The target is a CATRA-associated small protein domain-containing protein from Streptomyces, and the sequence used here may represent a single domain of it.

Target sequence: MSTTEGAAMIDRETAGEASLALRLMLKEWRLTPEAWAEVAEVLDMLSAAVAAGKAAKVAELTGELDEWSGGRVTRITADDRVPLPEPERERVVALVHALAPDSPPDDRRPAPEPAERT

The binder is a 65-residue minibinder that starts as: SFSRKDQWEIYSRALANAESPEEREALREQMRQIFGASPEEIEKQFKKYSERRERRKARKKAAAQ

A model of the two together, with the target as the first chain:
Amino acid sequence: MSTTEGAAMIDRETAGEASLALRLMLKEWRLTPEAWAEVAEVLDMLSAAVAAGKAAKVAELTGELDEWSGGRVTRITADDRVPLPEPERERVVALVHALAPDSPPDDRRPAPEPAERT
Amino acid sequence: SFSRKDQWEIYSRALANAESPEEREALREQMRQIFGASPEEIEKQFKKYSERRERRKARKKAAAQ
Repeated sequence: MSTTEGAAMIDRETAGEASLALRLMLKEWRLTPEAWAEVAEVLDMLSAAVAAGKAAKVAELTGELDEWSGGRVTRITADDRVPLPEPERERVVALVHALAPDSPPDDRRPAPEPAERT
Repeated sequence: SFSRKDQWEIYSRALANAESPEEREALREQMRQIFGASPEEIEKQFKKYSERRERRKARKKAAAQ
């Protein structure tokens, strides 16, 4: 079963909150490698919950990710904190697109789409 | 890449999860300046996400035992 099909079963508010947490992770999270390993387990569970269309579980896991952003991420770079590793980044991007498929590309992106889509 | 609505939610969630009073006050000030938010609107968001966090922690603690 595709993650996109499962995501369609999730209400828009829950999906939007999860997508936002993941987009923030992509852009701003810096954690130690050990912390990323823990986050990866949460991402595994989130991916499964999205694929299964389990909105309550998605909401619970989204809150768990939010807890990481408030207590475990830093806006100040530490020596051993790194951005989301590249292998995980591809998975998170896919989750974001599944959860928020109506997020248009940046207007400055080289998309051959009609201008009305912006 | 974040819409204004998304930015409001990002700050709201960060406020509830901030670890120090200094960080909380800085976030409140940013929310006032960036969004023109009243203190009442900011505290509504703080309560919303703080309550969600507390309920999640209680469920997580019960499940772990």

The site lies on two helical stretches of the target. One presents the hydrophobic L20 and L24, flanked by acidic E13 and E17 and basic R23 and K27. The other is largely acidic, with E60, E64, D66 and E67 set among the small residues G63, S69 and G70.

All structures and effects on binding described here are computed rather than measured. Each variant is compared with the parent sequence, meaning the best design so far, and a swap is carried forward only if it improves on that parent.

## Variant 1: I10->W

Consider I10->W, in the binder's first helix, where isoleucine rests against target L20 and L24. Relative to the parent sequence, predicted affinity is lowered. The variant cannot be placed on the target with confidence, so its contacts are unknown. Tryptophan is also hydrophobic, but its broad ring may be too large to settle against the leucines. The parent keeps I10.

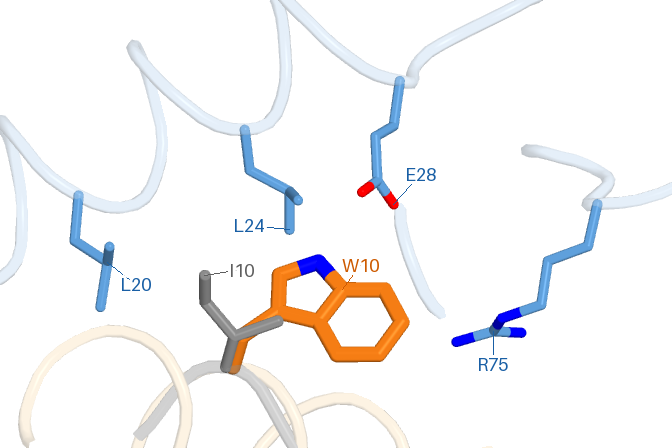
I10->W laid onto the parent's pose, with the old side chain in gray, the new one in orange, and target L20, L24, E28 and R75 in blue. Throughout, dashed lines are the polar contacts of just the one model drawn; the text counts only contacts that most of the models share.

## Variant 2: K60->H

Binder K60, in the third helix, forms a salt bridge with target E64. Provided K60->H is present, the binder's hold on the target is expected to loosen. No reliable arrangement of the complex emerges. Histidine is shorter than lysine and mostly uncharged at neutral pH, so it probably makes a poor partner for the glutamate. Lysine stays.

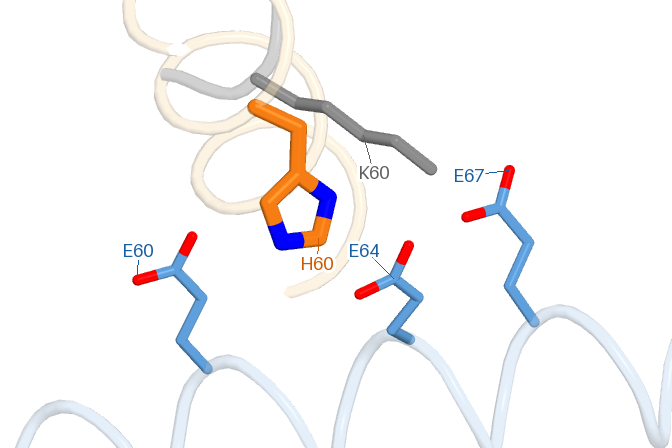
K60->H laid onto the parent's pose, near target E60, E64 and E67.

## Variant 3: R52->N

Binder R52, also in the third helix, makes salt bridges with target E13 and E17. For the R52->N variant, the computed strength of binding persists at about the parent's level. Its placement is uncertain, and the contacts do not explain why losing the charge costs so little. With no gain, the swap is not carried forward.

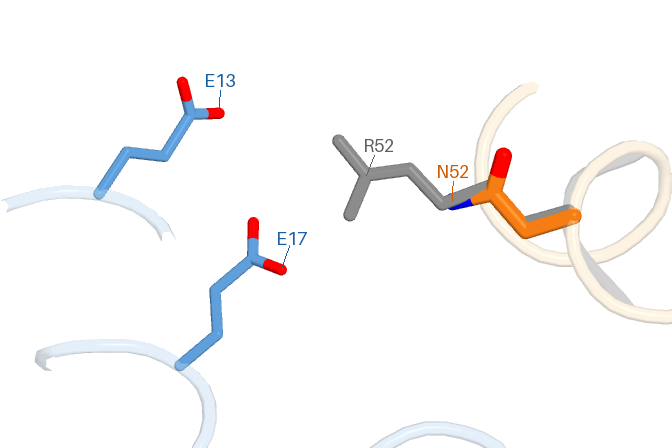
R52->N overlaid on the parent's pose, beside target E13 and E17.

## Variant 4: R52->F

R52->F puts an aromatic ring in place of the same arginine, the partner of target E13 and E17. Predicted affinity following this swap, with the parent sequence as reference, decreases. The ring's contacts cannot be assigned, but a nonpolar group could hinder the glutamates' access to water while offering no polar interaction in return. The parent is unchanged.

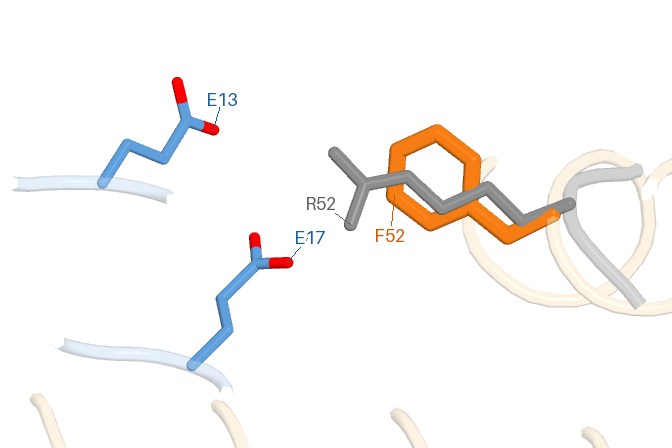
R52->F overlaid on the parent's pose, with target E13 and E17.

## Variant 5: R52->I

Consider R52->I, which exchanges the long side chain reaching target E13 and E17 for a short, branched one. Modelled affinity is lowered relative to the parent, and no dependable binding geometry is found. Isoleucine's side chain can neither pair with a carboxylate nor donate a hydrogen bond, which likely makes it a poor neighbour here. The swap is set aside.

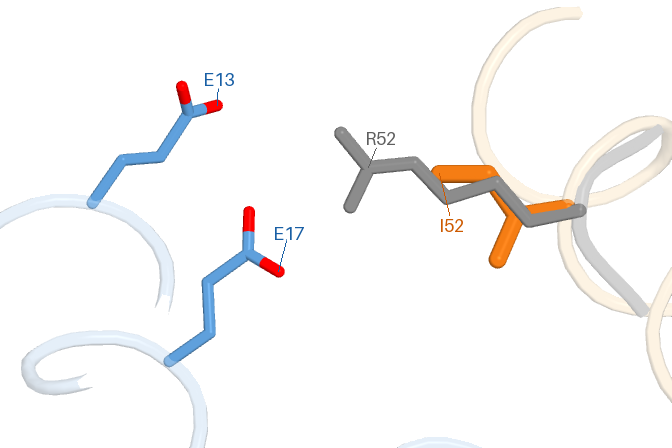
R52->I shown in the parent's pose, next to target E13 and E17.

## Variant 6: R52->M

R52->M places a flexible, unbranched, neutral side chain where arginine pairs with target E13 and E17. With this swap present, the binder's hold is predicted to loosen. Where the methionine sits is unclear, but the result suggests that length and flexibility alone do not satisfy this acidic patch. Arginine remains.

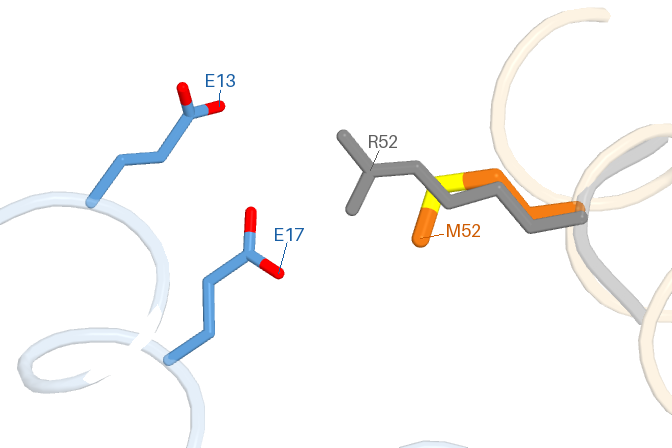
R52->M laid onto the parent's pose, near target E13 and E17.

## Variant 7: N17->H

Binder N17, in the first helix, hydrogen-bonds to the backbone of target D66 and lies against G70. For the N17->H variant, the predicted strength of binding stays about the same.

The binder shifts, and histidine touches target D66 and E67, forming a hydrogen bond to the latter. Elsewhere, binder K48 gains a salt bridge with target E17, while binder E9 comes close to that same negative charge. These gains and penalties may roughly cancel. The parent keeps N17.

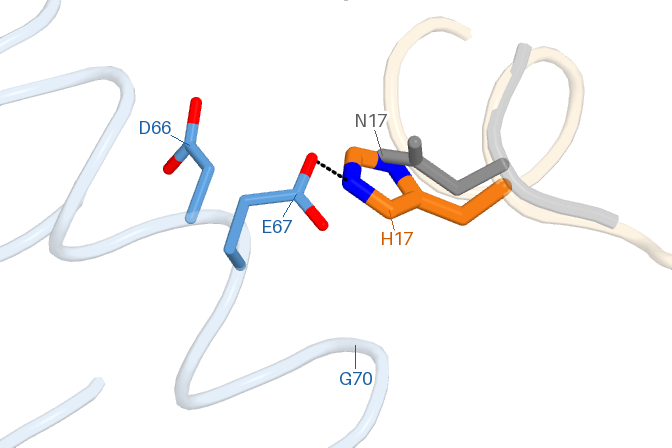
N17->H with the old binder laid onto the new pose, beside target D66, E67 and G70.

## Variant 8: R56->Q

In the third helix, binder R56 lies over target G63, hydrogen-bonds to its backbone and forms a salt bridge with E67. Following R56->Q, computed affinity decreases from that of the parent. The complex is too uncertain to show new contacts. Glutamine can still donate hydrogen bonds, but it lacks the charge and perhaps the reach to engage G63 and E67 together. R56 is retained.

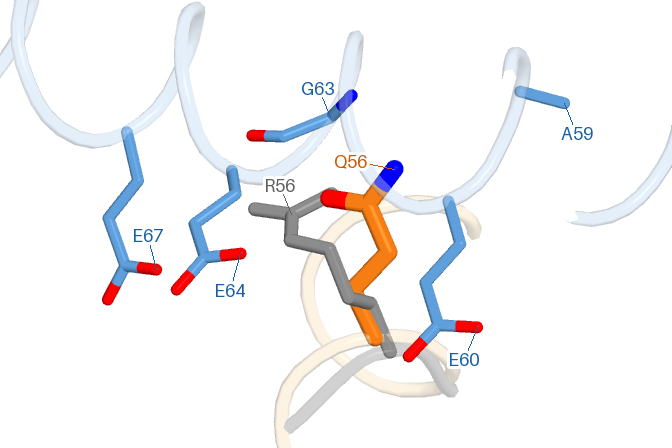
R56->Q overlaid on the parent's pose, with target A59, E60, G63, E64 and E67.

## Variant 9: I10->A

Consider I10->A, which trims the side chain touching target L20 and L24 to a methyl group. Predicted affinity is lowered, and the binder has no well-defined position. Alanine suits a helix, but it is probably too small to cover the leucines and keep water away from them. The parent keeps isoleucine.

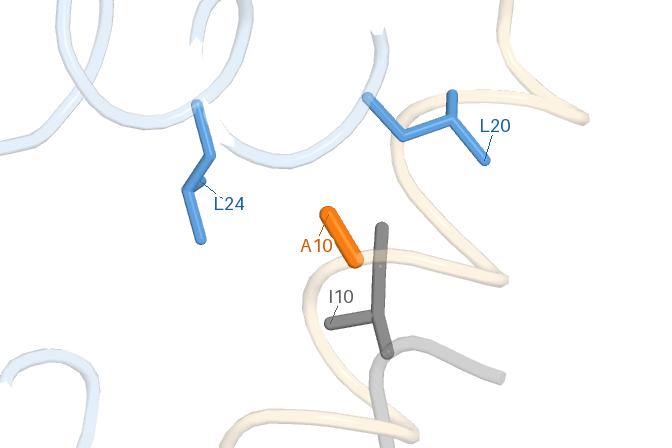
I10->A beside target L20 and L24.

## Variant 10: D6->F

Binder D6, in the first helix, contacts target L20 and forms a salt bridge with R23. Provided D6->F is present, the binder's hold is expected to loosen. No trustworthy contacts are available for the ring. Although phenylalanine could in principle pack against a leucine, the lost charge pair or the added bulk may outweigh any such benefit. D6 stays.

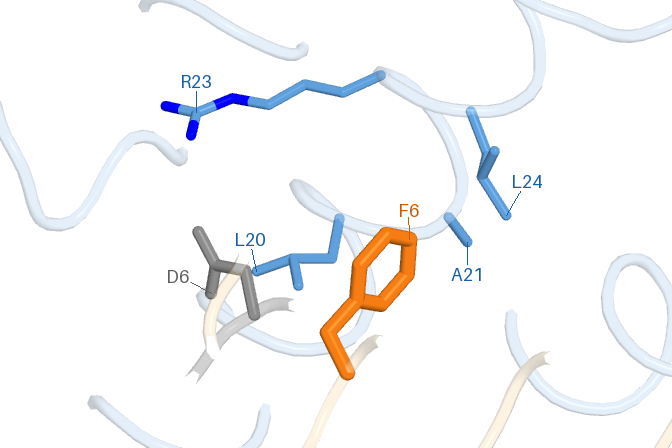
D6->F near target L20, A21, R23 and L24.

## Variant 11: N17->D

N17->D turns the amide that meets target G70 and the backbone of D66 into a carboxylate of similar size. For this variant, the modelled strength of binding shrinks, and its placement is unresolved. Aspartate gives up the amide's hydrogen bond donor and would bring negative charge toward target D66 and E67, either of which could account for the loss. The swap is dropped.

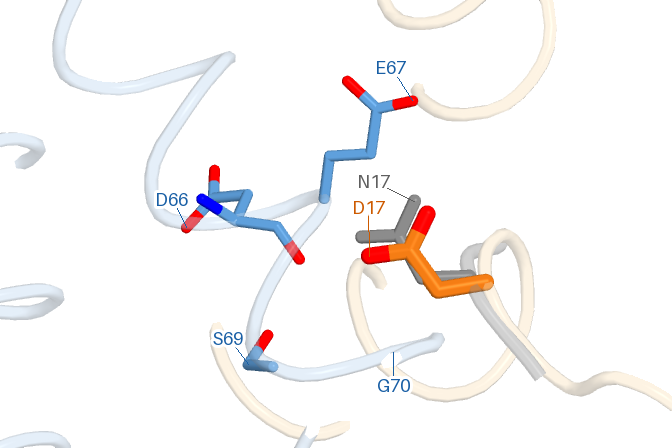
N17->D laid onto the parent's pose, with target D66, E67, S69 and G70.

## Variant 12: I10->M

I10->M replaces the branched side chain against target L20 and L24 with an unbranched one of similar volume. With the parent as reference, predicted affinity decreases. The new contacts cannot be established, but hydrophobicity alone seems insufficient. The stiffer isoleucine may fit the leucines better while giving up less freedom on binding. It remains in place.

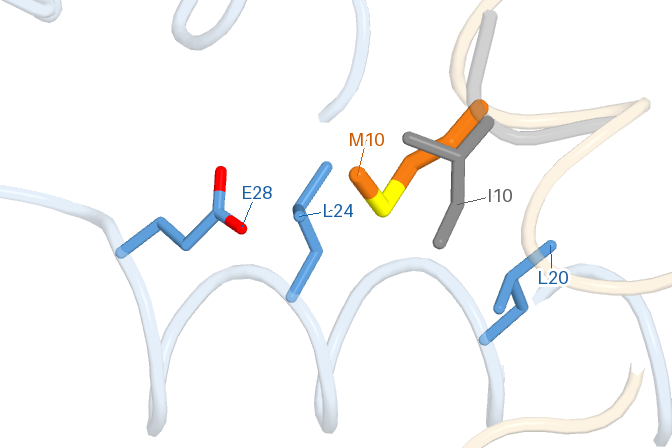
I10->M shown in the parent's pose, near target L20, L24 and E28.

## Variant 13: R52->Q

Consider R52->Q, which offers target E13 and E17 a neutral amide in place of their charged partner. Computed affinity is lowered, with no reliable geometry for the complex. Lost salt bridges may contribute, but they cannot be the whole reason, because asparagine also lacks the charge and is tolerated. The difference between the amides is unexplained, and R52 stays.

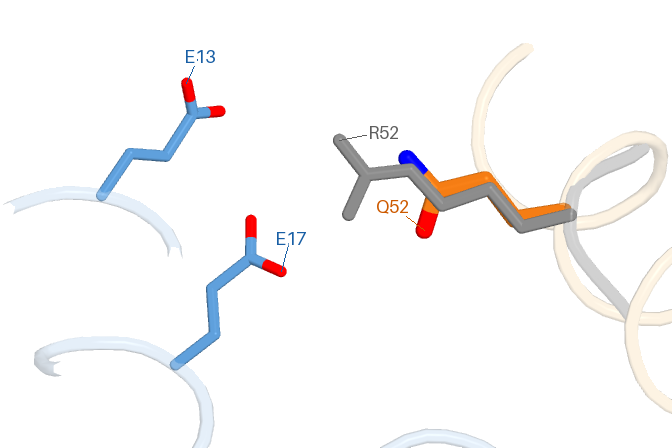
R52->Q overlaid on the parent's pose, beside target E13 and E17.

## Variant 14: I10->Q

I10->Q introduces a polar side chain where isoleucine meets target L20 and L24. With glutamine present, the binder's hold is predicted to loosen. Its position on the target is uncertain. Burying an amide against leucines would cost hydrogen bonds to water without replacing them, a plausible source of the loss. The parent is unchanged.

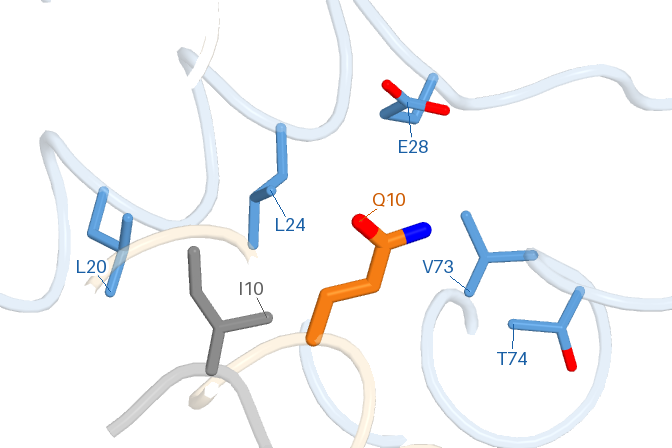
I10->Q with target L20, L24, E28, V73 and T74.

## Variant 15: R52->Y

R52->Y substitutes a hydroxyl-bearing ring for the arginine that bridges target E13 and E17. For this variant, the predicted strength of binding shrinks, and no contacts can be read with confidence. Tyrosine can donate a hydrogen bond, but its rigid, largely nonpolar ring may suit the glutamates poorly, much as phenylalanine's appears to. The swap is not kept.

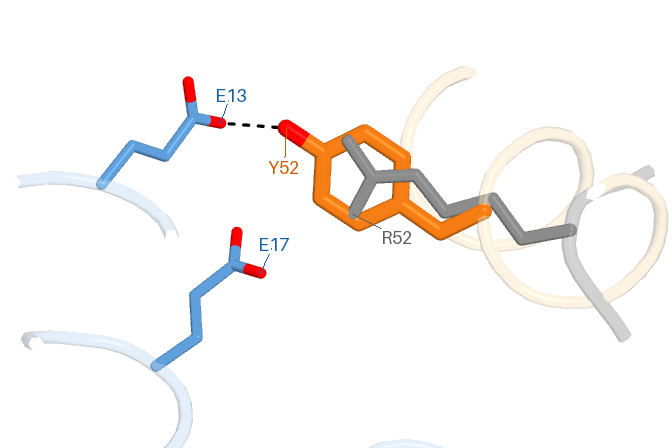
R52->Y next to target E13 and E17.

## Variant 16: F2->M

Binder F2 sits in the loop before the first helix and nestles against target L20, R23, L24 and K27. Following F2->M, modelled affinity decreases relative to the parent. The methionine's contacts are undetermined. A flat ring probably covers the leucines and the hydrocarbon stems of R23 and K27 more fully than a narrow, flexible chain can. F2 is retained.

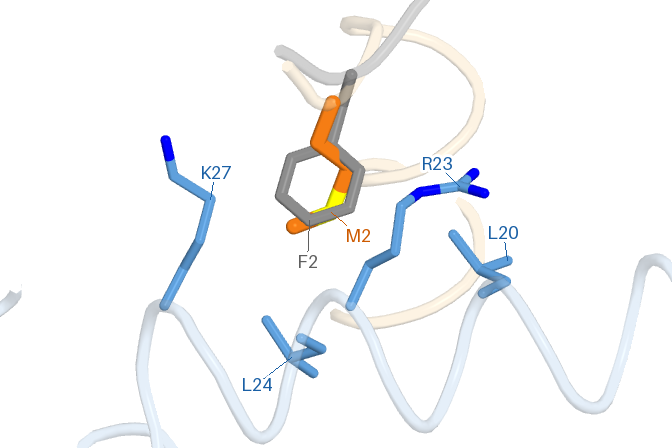
F2->M among target L20, R23, L24 and K27.

## Variant 17: N17->R

Consider N17->R, at the binder position that touches target G70 and hydrogen-bonds to the backbone of D66. Relative to the parent sequence, predicted affinity is raised.

The binder shifts, and arginine lies against target D66 and G70 while forming a salt bridge with D66. Charge offers a consistent reading of this position: facing an acidic surface, negative aspartate fares worse, mostly neutral histidine changes little, and positive arginine fares better. Arginine's reach may help as well. N17->R becomes part of the parent sequence.

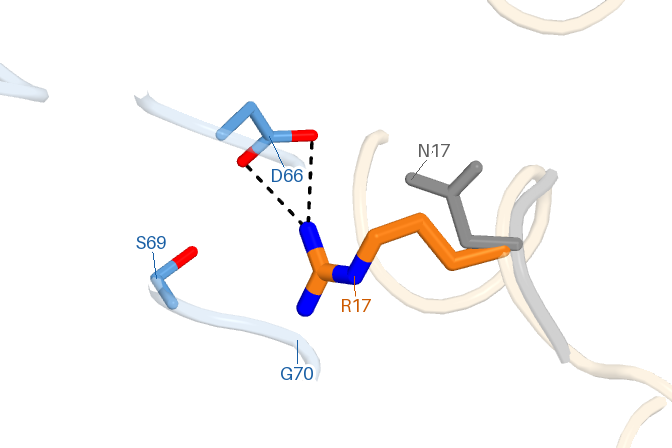
N17->R with the old binder laid onto the new pose, near target D66, S69 and G70.

## Variant 18: K57->L

Binder K57, in the third helix, has no consistent contact with the target. Provided K57->L is added to the parent carrying N17->R, the binder's hold is predicted to tighten greatly.

Leucine only grazes target E67, which hardly explains so large a change. However, the neighbouring binder residue R56 gains a salt bridge with target E64. The effect may therefore be indirect: leucine favours helices, and removing a positive charge from a stretch crowded with lysine and arginine could steady this one and help position R56. The swap is carried forward.

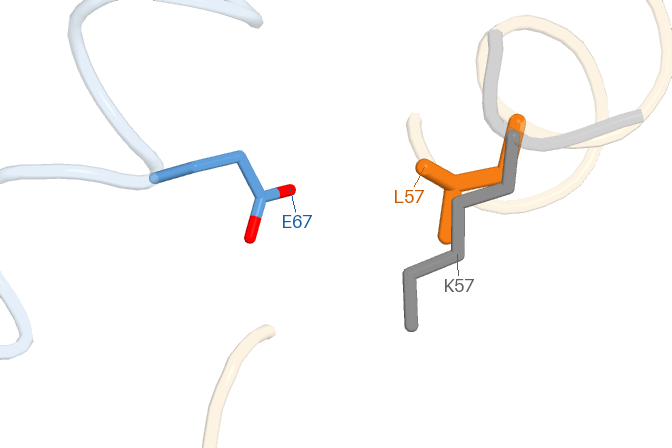
K57->L beside target E67.

## Variant 19: E9->V

Binder E9, in the first helix, makes only glancing contact with target L20. For the E9->V variant, built on the parent carrying N17->R/K57->L, the computed strength of binding grows.

Valine packs against target E17 and L20. It likely extends the hydrophobic surface beside binder I10, while also removing a negative charge that could repel target E17. The swap does both at once, so their contributions cannot be separated. It joins the parent sequence.

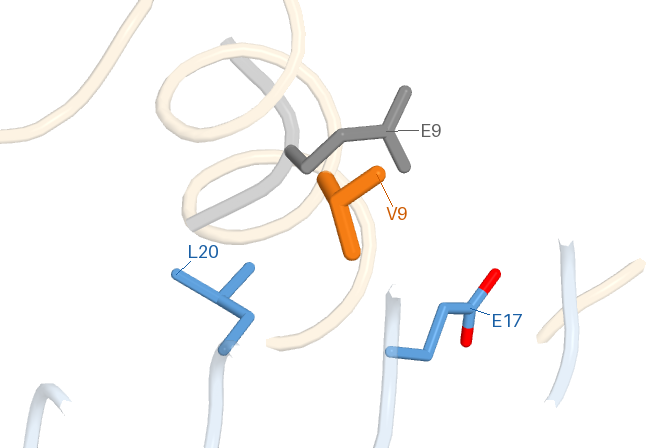
E9->V with target E17 and L20.

## What the target asks of a binder

The best design overall is E9->V/N17->R/K57->L. It is predicted to bind far better than the starting design, and its interface is modelled with confidence.

Final sequence: SFSRKDQWVIYSRALARAESPEEREALREQMRQIFGASPEEIEKQFKKYSERRERRLARKKAAAQ

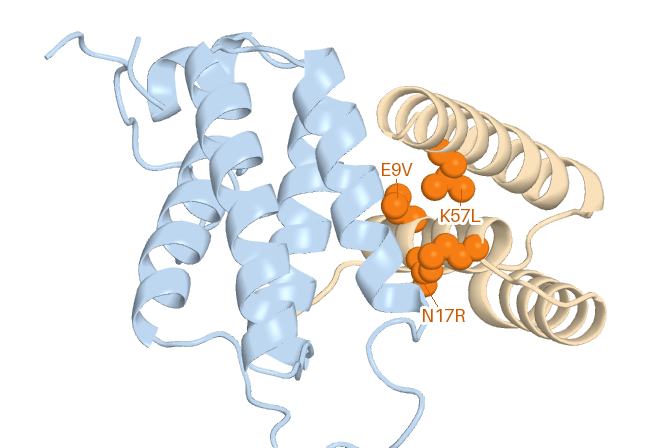
The whole final complex, with the target in pale blue, the binder in pale orange, and the side chains of E9->V/N17->R/K57->L as orange spheres.

The predictions favour a closely fitted hydrophobic cover for target L20 and L24. In this binder, that means an aromatic ring at position 2, isoleucine at 10 and a small nonpolar residue such as valine at 9, with aspartate at 6 to pair with target R23. Position 10 appears especially selective, since larger, smaller, more flexible and polar replacements all fare worse.

Around this patch, the predictions favour long, positive side chains facing the target's acids. Binder R13 pairs with target E17, and binder R17 with target D66. From the third helix, binder K48 and R52 engage the target's E13 and E17 patch, where binder Y49 adds a hydrogen bond. Binder R53, R56 and K60 meet the patch formed by target E64 and E67. The roles of R13, K48, Y49 and R53 rest on the modelled structure alone, as no variant changes them.

The choices to avoid, according to the predictions, are acidic residues at binder positions 9 and 17, nonpolar or aromatic residues at 52, and shorter neutral residues at 56 and 60. At 52, glutamine also fares worse, while asparagine is tolerated without benefit. Positive charge seems most useful where it has a partner: at position 57, on the fringe of the interface, leucine is strongly favoured over lysine.